Side-chain edits in a nanobody designed against GTP pyrophosphokinase

The starting design is a 113-residue nanobody (VHH) modelled against a GTP pyrophosphokinase sequence from Pseudomonadota. The structures and binding effects described here all come from computation, not experiment.

Target: MNLQRAIEIALEAHKGALDKGGNPYILHPLRLMLQMDSEEEMIVAILHDVVEDSEKWSFDKLHKEGFSKKIINSLRSVTKENENEDYEKFIDRSVKDKIGRKVKIADISDNLDISRLKEVTDKDILRINKYKKALEKLKL

Starting design: DVQLVESGGGLVQPGGSLRLSCAASESISGIIVLAWYRQGPGEQRELVAVIFLSGLAFYADSVKGRFTISRDNAKNMVYLLMSNLRPEDTAVYYCNRNANAPWGQGTQVTVSS

Computed backbone of the complex, before any changes:
């Protein structure tokens, strides 16, 4: 179990990426990681977007790096299976994994912080409402 | 439980500098991530800077280029060197290993002309 290696992977995977506000994307998983209590939770938080956002990394590659089956399963619970997965079904999967639930709560809460947006559009309002509904389900 | 005690705050003029210190009650050489946060009047606590065991550091955009985080594992200390201070940097500053660990009392930084 290696938090330092997880951080290195996330830095590589998100190198050069920016969020919607133009800030380095890596700041998002870092904020999530800093909200976690255990090393396992921190590893899942820092890696939560790596498979989705990087063609270089897969669950199989993460397993070969030595991350446990428990960590890999938690990462699966917070990674969409494909672009077409129903959002409510995705949230239902996250709810069922103890670590995944905690990470997803932090993830959605971070995404709801509109102070980092330059402008709040109608599309942003729709996304905010979707996130608030998901957050209610995750906190039950 | 690692206790973290902040010090070094004070009243400074805009453009001034301060060095904040964070003393740990136990060894920090096994703590992968340490951070400084701040909370301004009526505001939520926000992440200011992060430092990893490797020495790699990250900063909030509002302080990038003006603040430098460092750690001295042998002395069990974390530092925040703040330069070119602005009135909006006025806050209570906290160090912690994550947002859920117990918070110290913090140290007040006031930037006022």

Numbering is sequential along each chain rather than following an antibody scheme. The binder sits on a largely hydrophobic, helical face. In CDR1, I32 lies against target L3, and V33 against target M33 and L34. In CDR2, F52 covers target I7 and L30, and F58 covers target L11, I26 and L30. Framework L47 meets target R31 and L34, while CDR3 residues N98, A99 and N100 run along target L34 to D37. Each mutant is built on and compared with the reference, the best design up to that point.

1. V50Y edits a CDR2 valine that only grazes target L34. This form of the binder is predicted to grip the target far less tightly. No reliable pose emerges, possibly because the space beside the helix cannot hold a tyrosine ring.

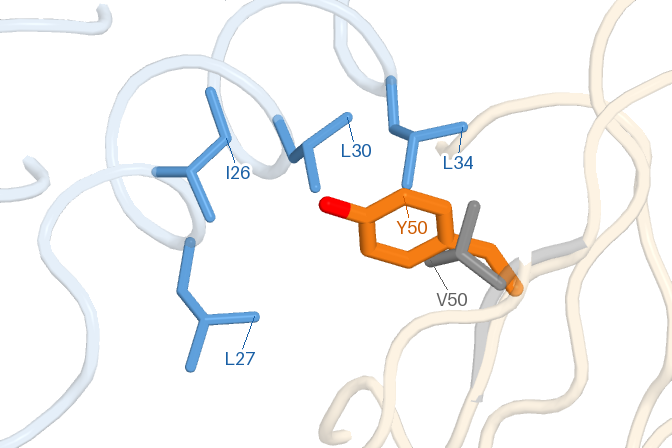
V50Y overlaid on the reference pose near target I26, L27, L30 and L34, with the old side chain gray, the new one orange and target residues blue. Each close-up shows one of several predicted models, with close polar atoms joined by dashes; the text follows the consensus of the predictions, so the two can differ.

2. N98G/N100S changes CDR3, where N98 rests on target L34 and N100 lies against target D37, hydrogen-bonding to it and to the backbone of target Q35. With both edits in place, the binder is expected to bind much worse. Its placement becomes uncertain. Shorter side chains may leave the loop poorly supported, but the two effects cannot be separated here.

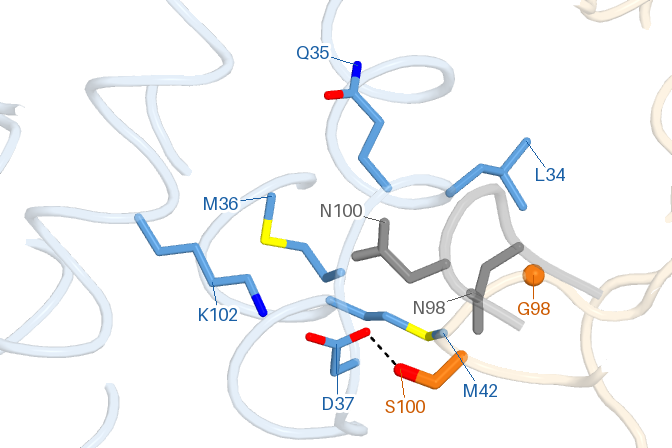
N98G/N100S beside target L34, Q35, M36, D37 and M42.

3. L56K replaces a CDR2 leucine at the fringe of target L11. The edit weakens predicted affinity. The lysine keeps the same marginal contact, so the contacts do not explain the loss, although a charge may be unwelcome beside this nonpolar patch.

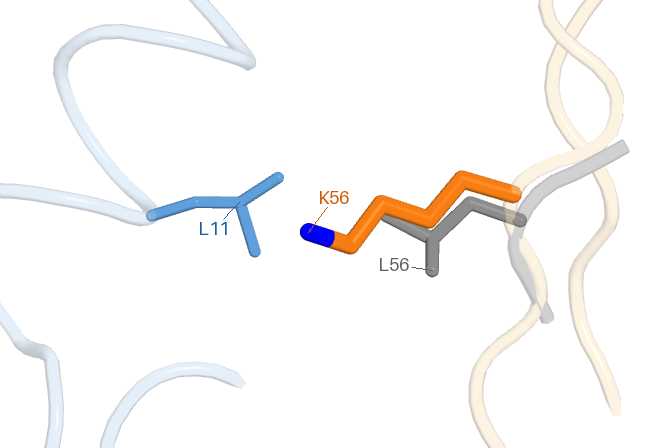
L56K next to target L11.

4. F52Y/N100S adds a hydroxyl to the CDR2 ring covering target I7 and L30, and shortens the CDR3 residue bonded to target Q35 and D37. The predicted result is a large impairment. The model cannot settle on a pose. Burying a hydroxyl among hydrocarbon side chains could be costly, but neither edit is isolated.

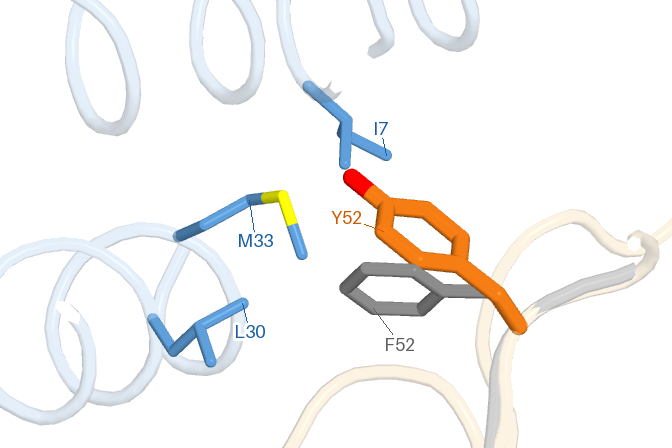
F52Y overlaid on the reference pose near target I7, L30 and M33.

5. N100D swaps an amide for a carboxylate at the binder position that hydrogen-bonds to target D37 and the Q35 backbone. Against the reference, it sharply lowers computed affinity. No dependable complex is obtained. Aspartate loses the side-chain hydrogen-bond donor and would probably repel target D37.

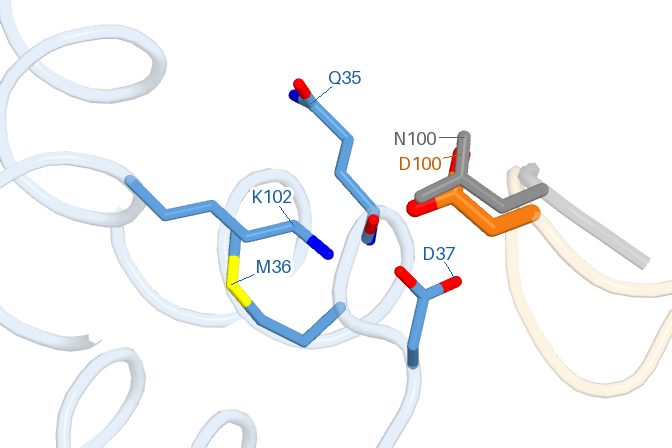
N100D with target Q35, M36, D37 and K102.

6. V33L lengthens the CDR1 side chain resting on target M33 and L34. It yields a binder expected to grip less firmly than the reference. The pose is uncertain, and since leucine is also hydrophobic, size or branching is the likelier problem.

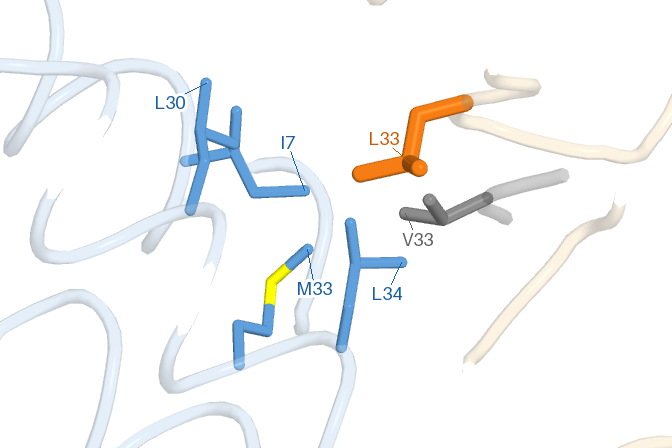
V33L among target I7, L30, M33 and L34.

7. A99E changes a CDR3 alanine that touches target Q35 and forms a backbone-to-backbone hydrogen bond with target L34. The glutamate form is predicted to grip more tightly and becomes the reference. The backbone bond persists, while the packing on Q35 drops out in this model. The contacts offer no explanation for the gain.

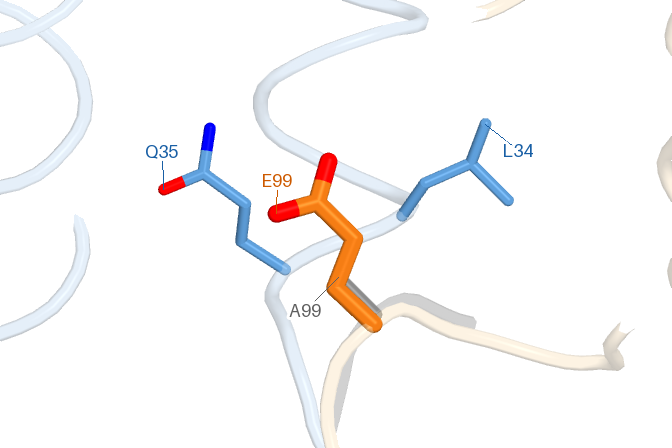
A99E alongside target L34 and Q35.

8. N98G removes the CDR3 side chain lying on target L34. With glycine in place, modelled binding is much worse. No trustworthy pose remains, perhaps because packing is lost and the loop grows more flexible. This edit alone could therefore account for mutant 2, although the background now includes E99.

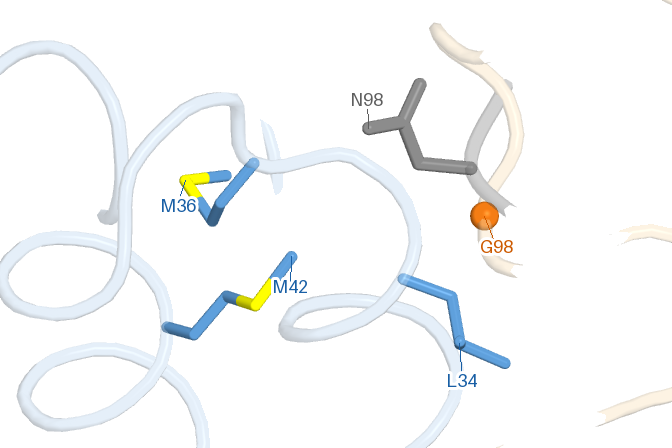
N98G near target L34, M36 and M42.

9. N98K puts a long, positively charged side chain at the same CDR3 position beside target L34. It improves predicted affinity and is carried forward. K98 hydrogen-bonds to the backbone of target D37 and lies against target M42, while binder I32 gains contact with target Q4. Lysine probably suits the site because its hydrocarbon stem can pack while its amine reaches a backbone carbonyl.

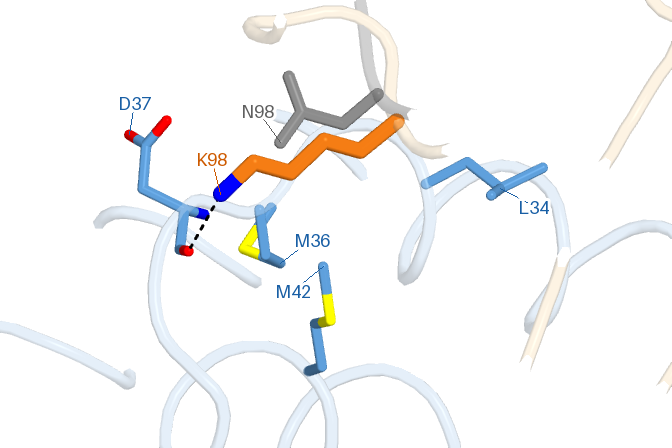
N98K with target L34, M36, D37 and M42.

10. V33T exchanges a methyl for a hydroxyl on the CDR1 valine, which in the current reference rests on target M33. The predicted effect is an impairment. T33 only skims target I7, M33 and L34, though binder K98 picks up contact with L34. Together with V33L, this suggests that the site favors both valine's compact shape and its nonpolar surface.

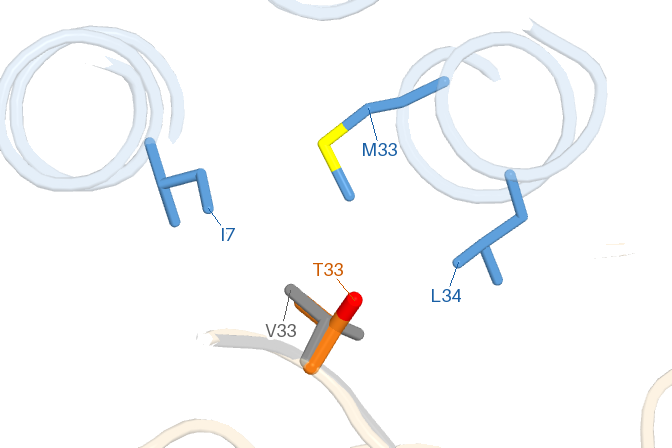
V33T facing target I7, M33 and L34.

11. F52W/E99I enlarges the CDR2 ring, now on target I7, L11 and L30, and replaces the CDR3 glutamate, which now touches target L34 and Q35 and retains its backbone bond. The pair lowers computed affinity far below the reference. The binder has no well-defined placement. Tryptophan may crowd the helices, or β-branched isoleucine may disturb the loop backbone, and either could be responsible.

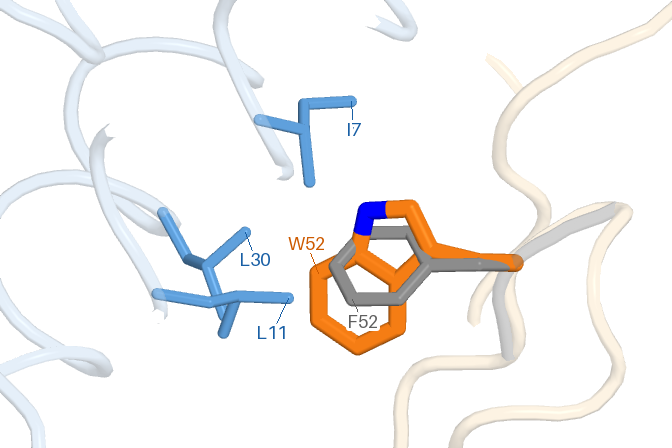
F52W overlaid on the reference pose near target I7, L11 and L30.

12. N100Y installs an aromatic ring where the CDR3 asparagine bonds to target D37 and the Q35 backbone. The resulting binder is expected to grip far less firmly. No credible pose is found, which suggests that the ring is too bulky for this polar site.

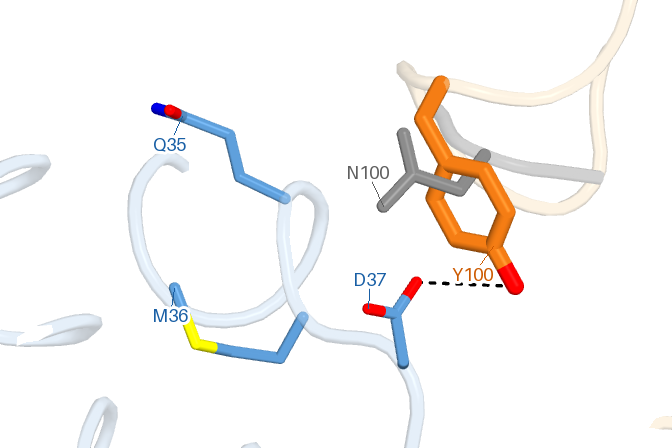
N100Y beside target Q35, M36 and D37.

13. L53M/N100S alters a CDR2 leucine that brushes target Q4, along with the CDR3 asparagine bonded to target Q35 and D37. This form is predicted to grip about as tightly as the reference, which is retained. M53 stays peripheral, and S100 keeps a hydrogen bond to D37 but loses the one to Q35. A small donor thus seems adequate here. That casts suspicion on the partner edits in mutants 2 and 4, although those lacked K98 and E99.

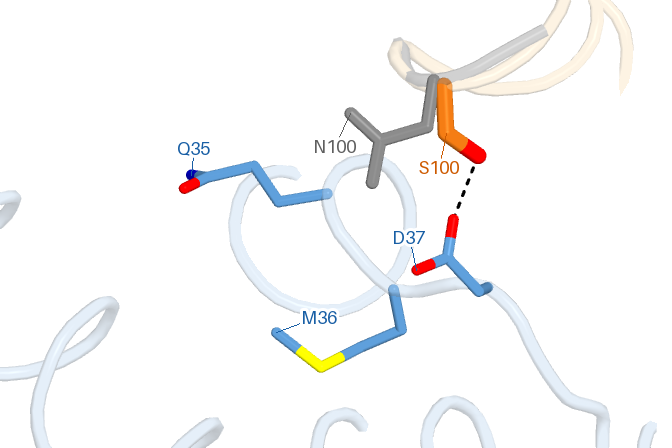
N100S beside target Q35, M36 and D37.

14. K98N/N100G reverts the CDR3 lysine that engages target M42 and the D37 backbone, and removes the side chain bonded to target Q35 and D37. With these edits, the binder is expected to bind worse. N98 lies on target L34 and M42, and G100 makes only glancing contact with D37. The loss of hydrogen bonds at both positions is a plausible cause, with each edit's share unknown.

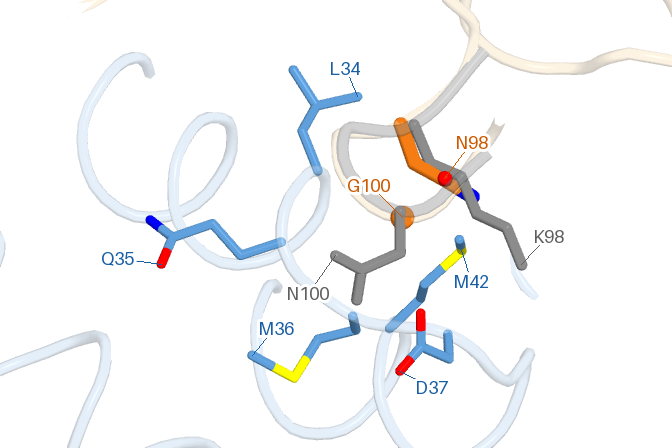
K98N/N100G with target L34, Q35, M36, D37 and M42.

15. K98A cuts the CDR3 side chain that reaches target M42 and the D37 backbone down to a methyl. It greatly weakens predicted affinity. A98 scarcely meets target L34 and M36, and binder I32 loses contact with target Q4. As with glycine, the side chain appears too short to anchor the loop.

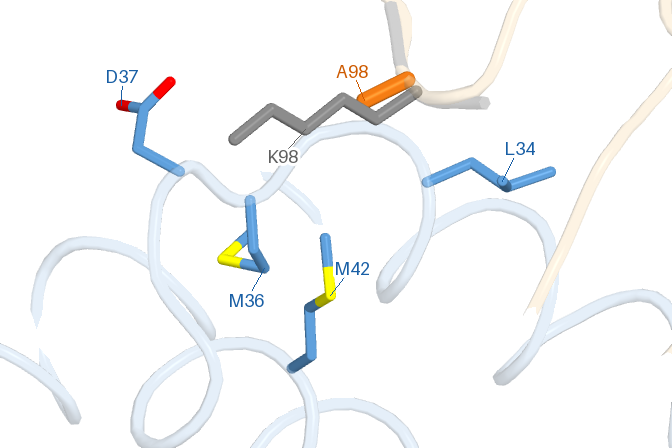
K98A near target L34, M36, D37 and M42.

16. L53I/F58V changes two CDR2 residues: the leucine grazing target Q4 and the phenylalanine on target L11, I26 and L30. The predicted result is an improvement, and both edits are kept. I53 now packs against Q4, and V58 gives up L11 but adds target L27 to I26 and L30. Binder I32 loses its contact with Q4, and N100 no longer packs against target D37. The β-branched side chains may fit the helices more closely, but neither edit can be credited alone.

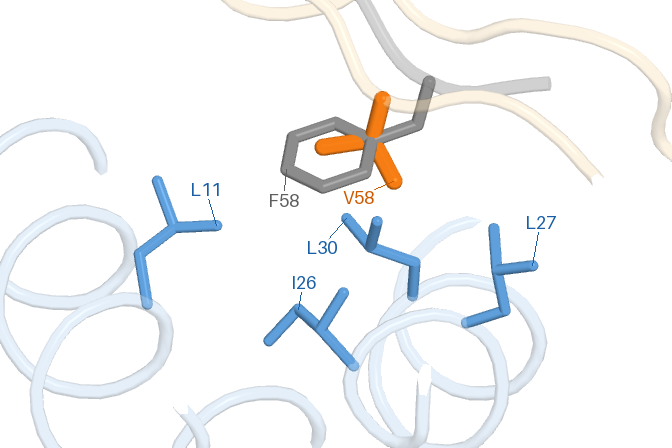
F58V among target L11, I26, L27 and L30.

The best design overall carries L53I/F58V/N98K/A99E. It has a confidently modelled interface and is predicted to bind far better than the starting design. In its model, binder L56 lies against target L11, and framework D61 meets target G22 and N23, hydrogen-bonding to N23 through its own backbone.

Final design: DVQLVESGGGLVQPGGSLRLSCAASESISGIIVLAWYRQGPGEQRELVAVIFISGLAVYADSVKGRFTISRDNAKNMVYLLMSNLRPEDTAVYYCNRKENAPWGQGTQVTVSS

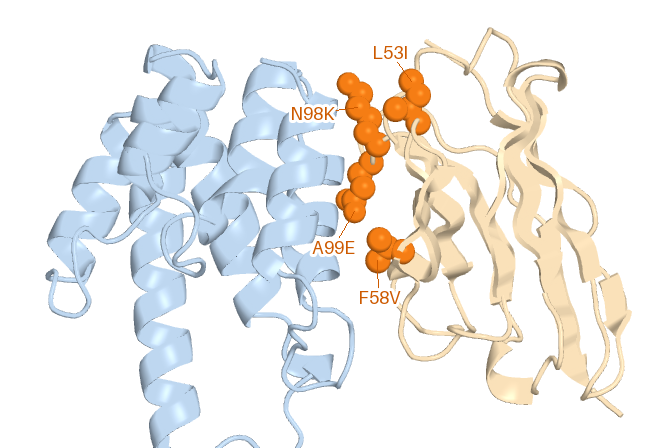
The final complex, with the target pale blue, the binder pale orange and side chains that differ from the start shown as orange spheres.

On the target's helical face, the predictions favor nonpolar side chains of well-matched size. These are binder V33 on target M33, F52 on target I7, L11 and L30, and L56 on target L11, with I53 and V58 supported as a pair. Along target L34 to D37, they favor a polar CDR3: lysine at 98 reaching the D37 backbone and M42, glutamate at 99 with its backbone bond to L34, and a small hydrogen-bond donor at 100, either asparagine or probably serine. They argue against tyrosine at binder position 50, leucine or threonine at 33, lysine at 56, glycine or alanine at 98, and aspartate or tyrosine at 100. Larger rings at 52 also look unfavorable, though they appear only alongside other edits.